# Redesigning a minibinder against a molybdopterin synthase sulfur carrier subunit

The binder covers a patch of hydrophobic strand and loop residues on its target, the molybdopterin synthase sulfur carrier subunit of a Myxococcales bacterium. Glutamates and a histidine-bearing loop border the patch, and the target's C-terminal tail runs beside it. The 92-residue binder meets this surface with helices 1 and 4.

Target sequence: MVEGRFGVQTPFQTLSSDSRLMGIEVLLFGPLAESFGAECLRMDYVEGMRCADLHAQLHQLRPDLSSLLDSCRWAQNHRFVSLDSLVMRTDELAVIPPVAGG

Starting binder sequence: SEEAVREQIERFKDQLLLLIPGLSDEDVERIEEFIEEHSGEGADEFLDGFRELVEEIIDSLDMSPGDKKTLKSYLRSLVRYYRRKLEKAEAQ

All structures and effects are computed rather than measured, with each effect drawn from a comparison of predicted interfaces. Every substitution is made in the binder and judged against the working design, the best one so far.

## 1. What does Q15L do on helix 1?

The binder's Q15 rests against target H78. Leucine here is predicted to be neutral, so the working design stays. L15 only grazes target L27, F29, H78 and E92, and the salt bridge from binder R11 to target E92 disappears. Hydrophobic character without close packing seems to add little.

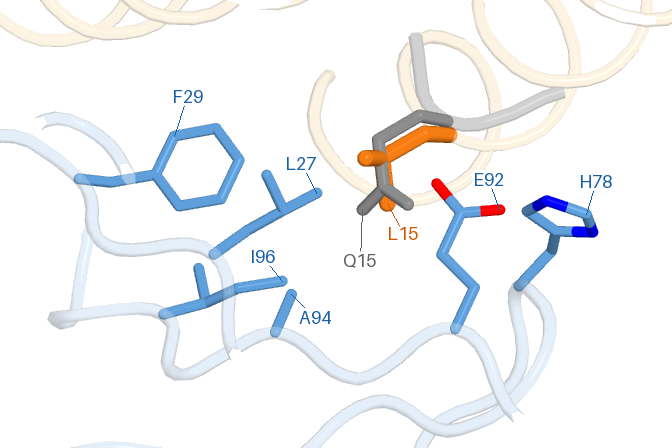
Q15L near target L27, F29, H78 and E92, with the old side chain gray, the new one orange and target residues blue. Each close-up shows one of several predicted models, with close polar atoms joined by dashes; the text goes by what most predictions agree on, which may be fewer bonds.

## 2. How does Y74S affect helix 4?

The ring of binder Y74 lies against target F29, G30 and V99. The calculation strongly disfavors serine. S74 still touches F29 and hydrogen-bonds to the G30 backbone, but it loses V99, and binder R11 loses its salt bridge. A small polar group probably cannot replace the ring's broad surface.

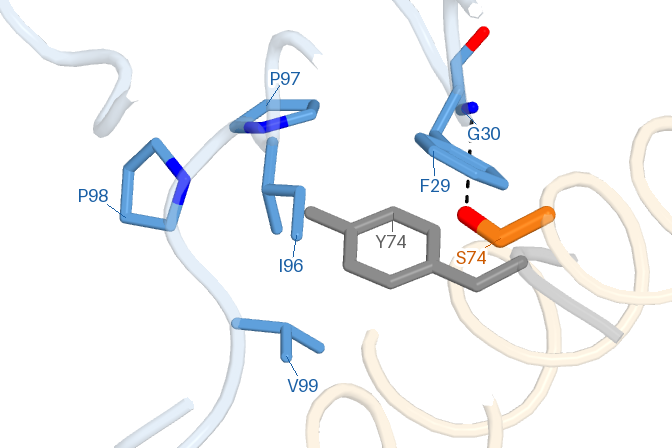
Y74S beside target F29, G30, P97 and V99.

## 3. What follows from L19E?

Binder L19, on helix 1, nestles against target F29 and I96. The glutamate design ranks far lower, and no reliable binding arrangement emerges. The likely cause is the cost of burying a negative charge against two hydrophobic side chains.

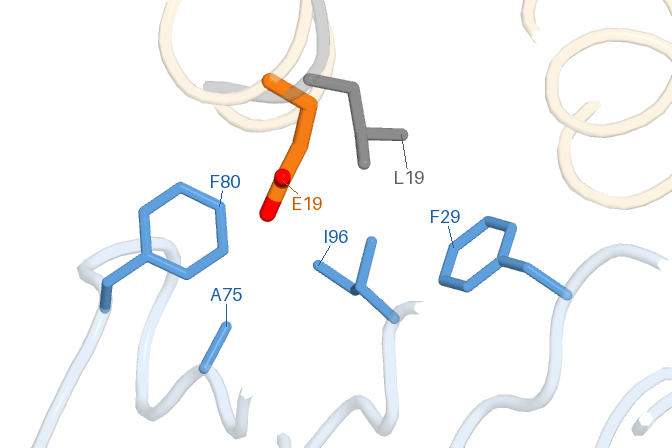
L19E laid onto the earlier design's pose, with target F29, A75, F80 and I96.

## 4. How does Q15M compare?

Binder Q15 again starts with target H78 as its partner. Methionine is computed to be favorable and enters the working design. M15 keeps H78 and reaches target F29 and I96, although binder R11 loses its salt bridge. The long, flexible chain plausibly settles into hydrophobic space that branched leucine only skims.

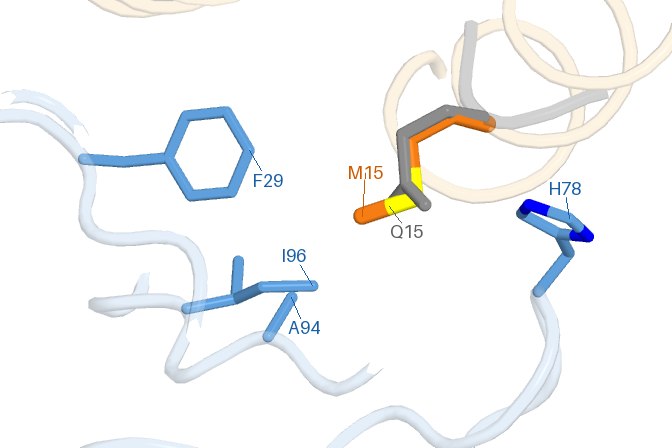
Q15M among target F29, H78, A94 and I96.

## 5. What happens with D67S/Y74F?

Both positions lie on helix 4. In the working design, binder D67 touches target V99 and hydrogen-bonds to the G102 backbone. Binder Y74 meets target F29, G30, P97 and V99, with a hydrogen bond to the P97 backbone.

The pair is predicted to bind more tightly, and both substitutions are carried forward. S67 hydrogen-bonds to the target's A100 backbone, F74 adds I96 to the ring's partners, and the R11 salt bridge returns, while binder Y82 loses a hydrogen bond to target E92. Dropping the ring's hydroxyl may suit this hydrophobic spot, but neither substitution can be credited alone.

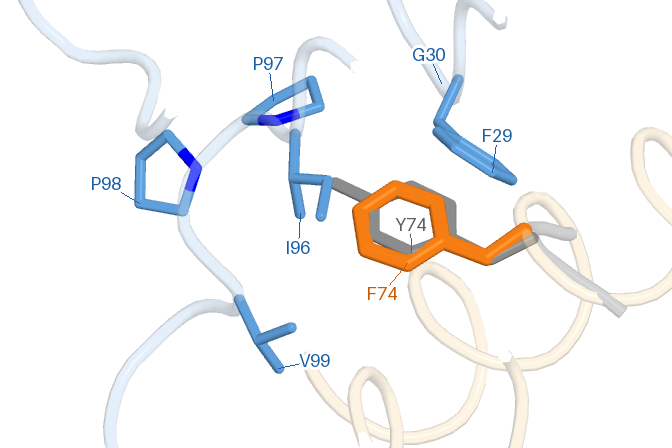
Y74F with target F29, G30, I96, P97 and V99.

## 6. Where does M63K/F74I rank?

Binder M63 sits in a loop without steady target contact, while F74 spans target F29, G30, I96, P97 and V99. This design ranks far lower. K63 just brushes target G101 and G102, and I74 retains only F29 and P97. New hydrogen bonds from binder S73 to target E34 and from binder S77 to the target's G30 backbone do not make up the difference. Losing the ring is a plausible cause, though this pair cannot isolate it.

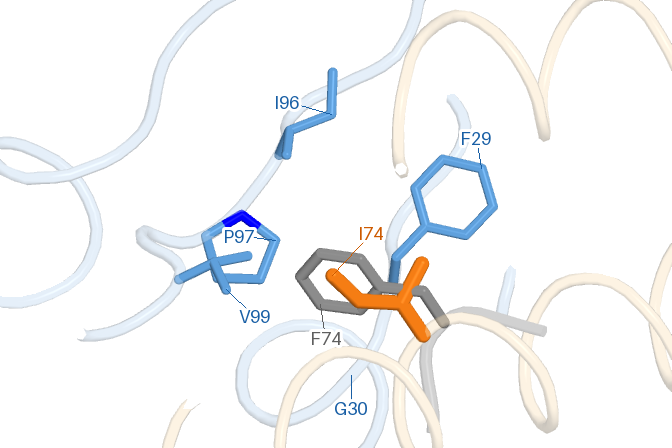
F74I facing target F29, G30, I96, P97 and V99.

## 7. What is the effect of L71M?

Binder L71, on helix 4, leans on V99 in the target's tail. Methionine is predicted to bind more weakly and is set aside. M71 hardly reaches V99; elsewhere, binder Y82 regains its hydrogen bond to target E92 as R11 loosens against that residue. Leucine's compact branch probably fits the valine better.

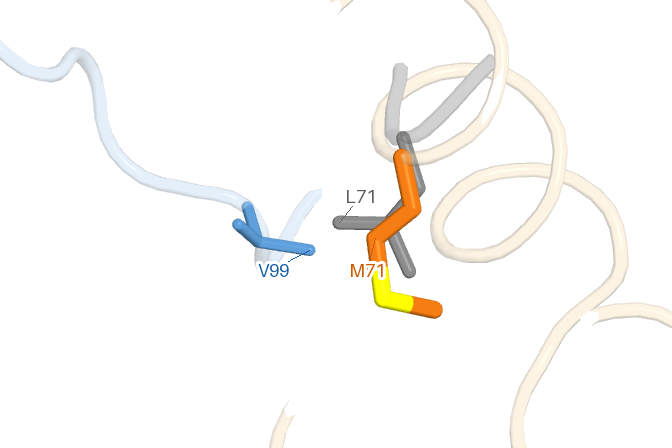
L71M next to target V99.

## 8. What does S77N change?

Binder S77, on helix 4, touches target F29. The calculation favors asparagine, which joins the working design. N77 keeps F29 and hydrogen-bonds to the target's G30 backbone, while binder F74 slips off V99. The longer polar side chain likely helps by reaching exposed backbone at the edge of the patch.

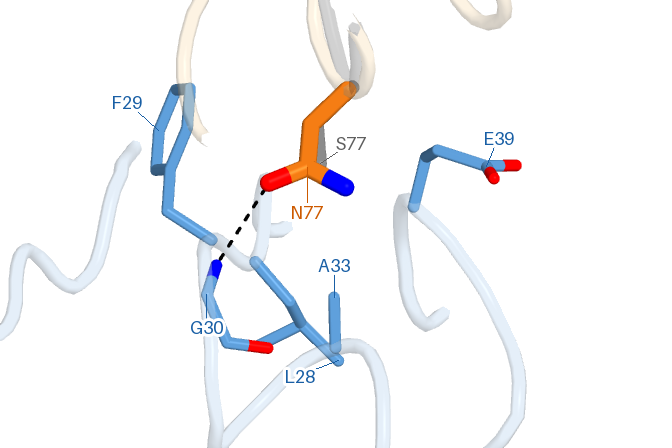
S77N near target L28, F29, G30, A33 and E39.

## 9. How does L18K/K85L fare?

On helix 1, binder L18 lies along target H78, R79 and F80; on helix 4, binder K85 forms a salt bridge with target E25. The exchange is predicted to be strongly deleterious, and the complex cannot be modelled with confidence. Lysine brings positive charge near the target's R79, and leucine cannot pair with E25. Either or both could be responsible.

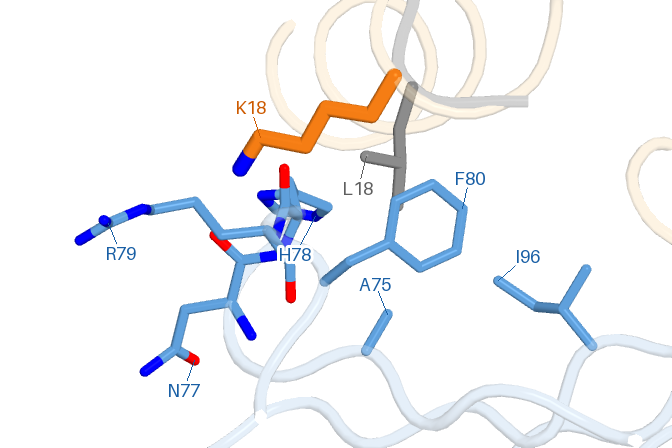
L18K laid onto the earlier design's pose, with target H78, R79 and F80.

## 10. What does F74I do by itself?

Binder F74 now covers target F29, G30, I96 and P97. Isoleucine is computed to be highly unfavorable. I74 holds only F29, binder L19 loses its own contact with F29, and binder N77 loses its backbone hydrogen bond. Hydrophobicity is apparently not enough here: the flat ring seems both to fill the site and to keep its neighbors in place.

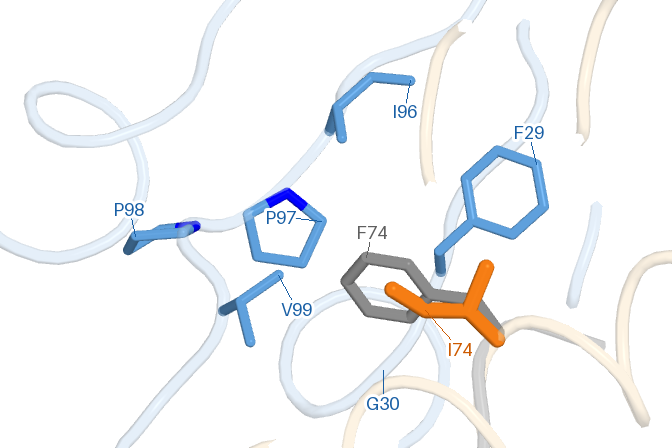
F74I with target F29, G30, I96 and P97.

## 11. What comes of L19H/S67D?

Binder L19 sits against target F29 and I96, and binder S67 now lightly touches target V99, A100 and G101. The design ranks far lower, with no dependable placement on the target. Earlier designs accommodate D67, so suspicion falls on the polar histidine at a hydrophobic position, although it is not tested alone.

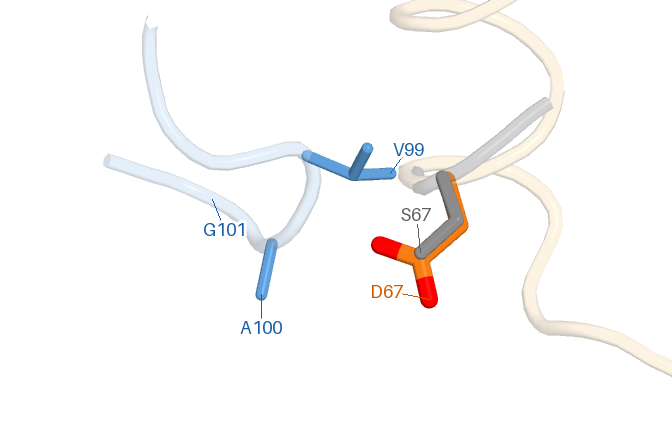
S67D beside target V99, A100 and G101.

## 12. Does N77D make a difference?

Binder N77 touches target F29 and hydrogen-bonds to the G30 backbone. Aspartate is predicted to be neutral, and asparagine stays. D77 preserves both interactions, suggesting that length and hydrogen bonding matter more here than charge.

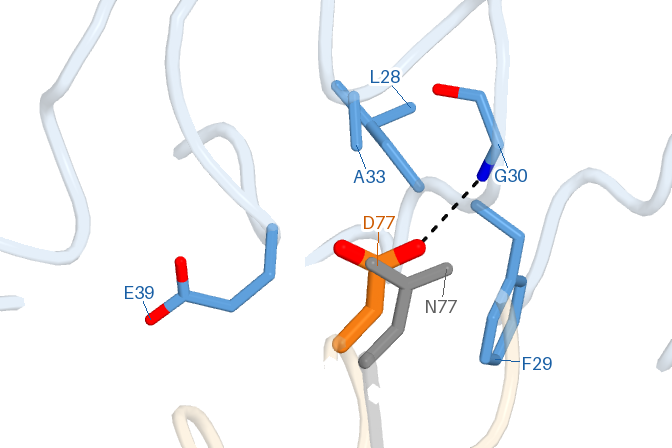
N77D near target F29, G30 and E39.

## 13. What about G66A?

Binder G66, on helix 4, skims target G101 and G102. With alanine the ranking is essentially unchanged, and the substitution is not kept. A66 only grazes G102, so the added methyl group probably finds little to hold at the tip of the tail.

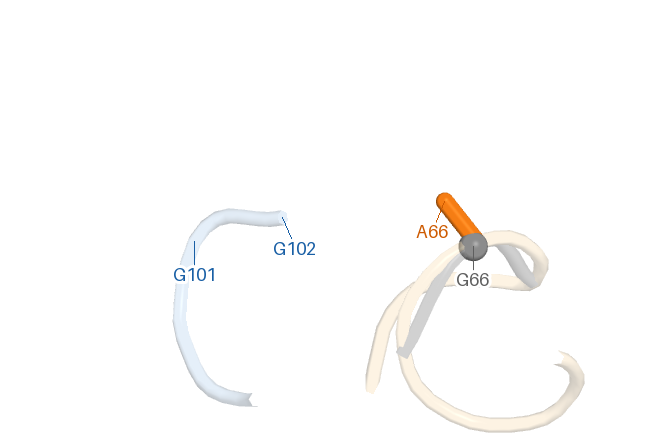
G66A by target G101 and G102.

## 14. How does R80Y play out?

Binder R80, on helix 4, lies against target E39 and forms a salt bridge with it. The calculation neither favors nor disfavors tyrosine, so arginine remains. Y80 still touches E39, but the salt bridges from binder positions 80 and 84 both vanish. New contacts from binder N77 to E39 and from binder F74 to target V99 may compensate, or these bridges may contribute little.

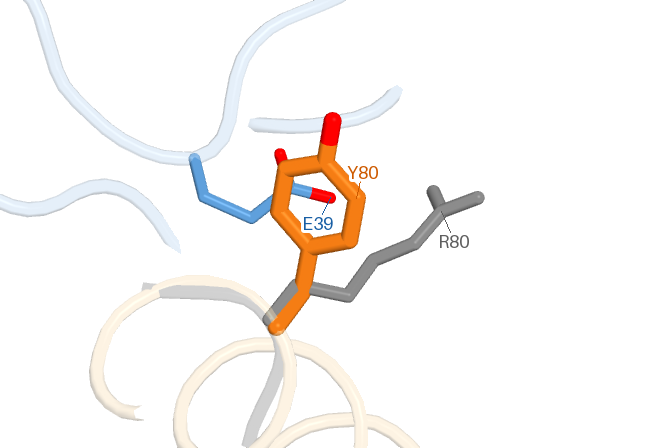
R80Y against target E39.

## 15. What does S67N do at the target's tail?

Binder S67 makes only glancing contact with target V99, A100 and G101. Asparagine ranks about the same and is not adopted. N67 settles against V99, and binder F74 regains that residue too. Extra contact with the tail evidently need not improve the prediction.

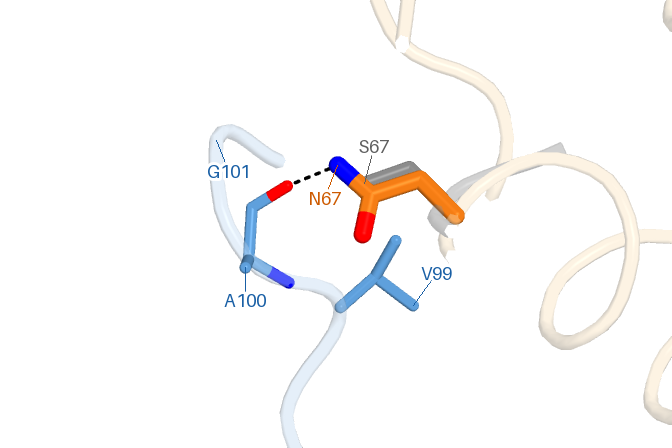
S67N alongside target V99, A100 and G101.

## 16. How does R80K compare?

Binder R80 pairs with target E39, and lysine offers the same charge in a different shape. The substitution is predicted to be neutral, leaving the working design as it is. K80 touches E39 without a salt bridge, further suggesting that this charge pair is dispensable.

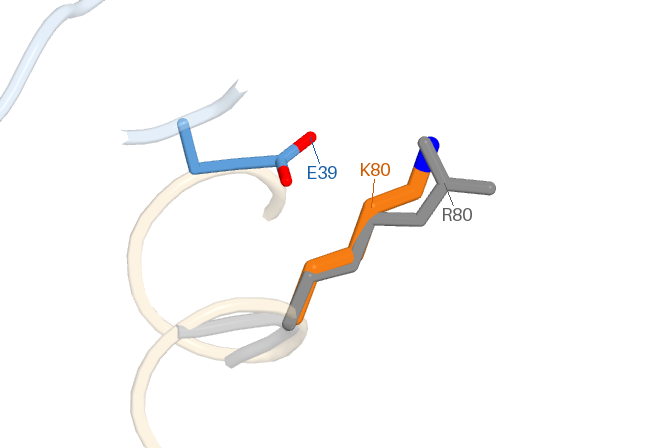
R80K next to target E39.

## 17. What results from E33N/N77D?

Binder E33, on helix 2, has no steady target partner, while binder N77 meets target F29 and the G30 backbone. The computed effect is negligible, and neither substitution is kept. N33 stays clear of the target and D77 keeps the interactions of asparagine, consistent with N77D alone.

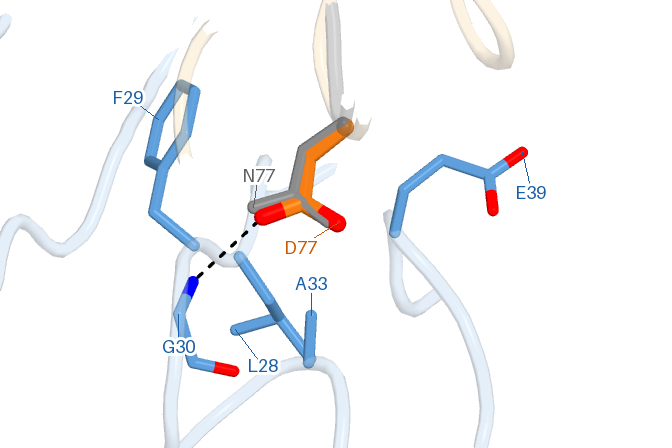
N77D with target L28, F29, G30, A33 and E39.

## 18. Where does L18F/F74L stand?

Binder L18 contacts target H78, R79 and F80, and binder F74 contacts target F29, G30, I96 and P97. The pair is predicted to bind much more weakly. F18 adds target A75, but L74 loses G30 and I96, binder M15 leaves F29, and binder N77 loses its hydrogen bond. The resemblance to F74I points toward the missing ring, although F18 may also contribute.

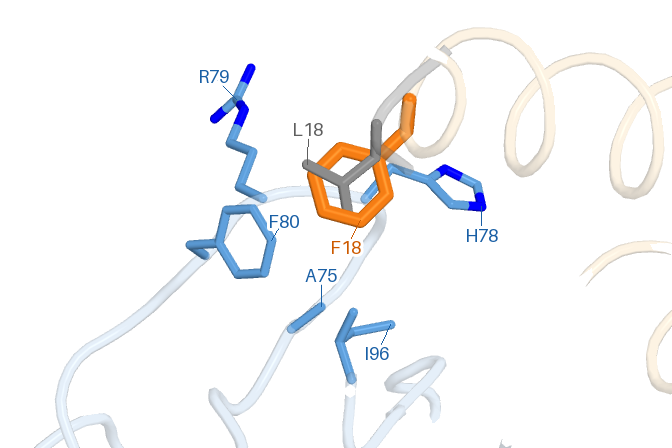
L18F among target A75, H78, R79 and F80.

## 19. What is the effect of Y82F?

Binder Y82, on helix 4, only brushes target H78 and E92. Removing its hydroxyl is predicted to be neutral, so tyrosine stays. F82 has no steady target contact; binder Y81 gains packing against target E25, while binder R11 leaves H78. Position 82 appears peripheral.

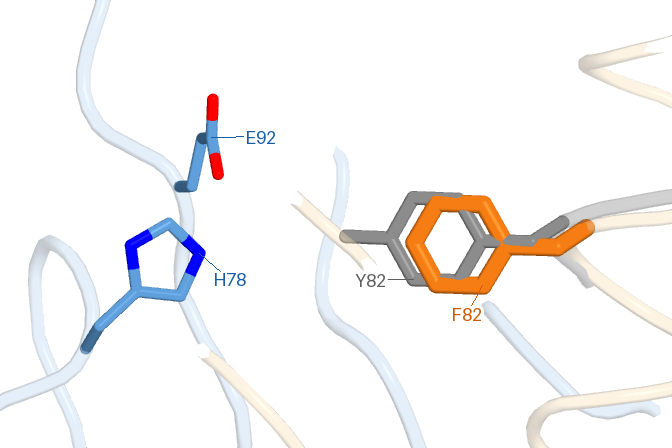
Y82F near target H78 and E92.

## What this target wants from a binder

The best design is design 8, carrying Q15M/D67S/Y74F/S77N. It ranks far higher than the start, and its interface is predicted with confidence.

Final binder sequence: SEEAVREQIERFKDMLLLLIPGLSDEDVERIEEFIEEHSGEGADEFLDGFRELVEEIIDSLDMSPGSKKTLKSFLRNLVRYYRRKLEKAEAQ

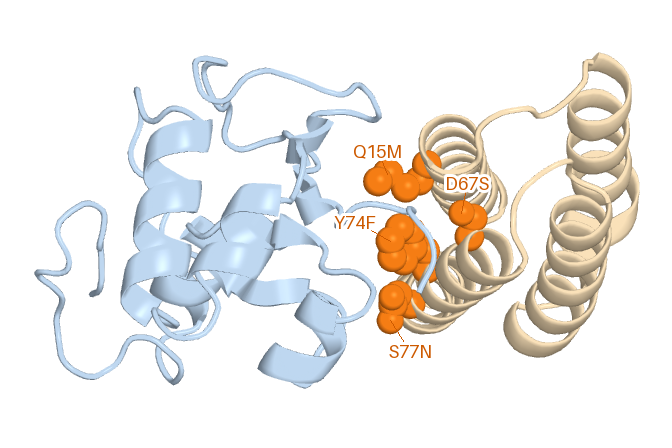
The whole final complex, with the target pale blue, the binder pale orange and the side chains that differ from the start as orange spheres.

The predictions favor a close hydrophobic fit around target F29 and I96. The binder supplies it with a flexible methionine at 15, leucine at 19 and an aromatic ring at 74, supported by L78, which is never varied. Beside this core, they favor asparagine or aspartate at binder position 77 to reach the target's G30 backbone, and leucine over methionine at 71 against target V99.

At the rim, binder L18 covers target H78, R79 and F80, and binder Y81 and K85 engage target E25. These are reasonable to keep, though none is tested alone. Binder positions 33, 66, 67, 80 and 82 tolerate some change with little computed effect.

The predictions argue most strongly against small or branched aliphatic replacements for the ring at 74, and against charge, and probably polarity, at 19. They favor protecting that core over preserving every salt bridge around it.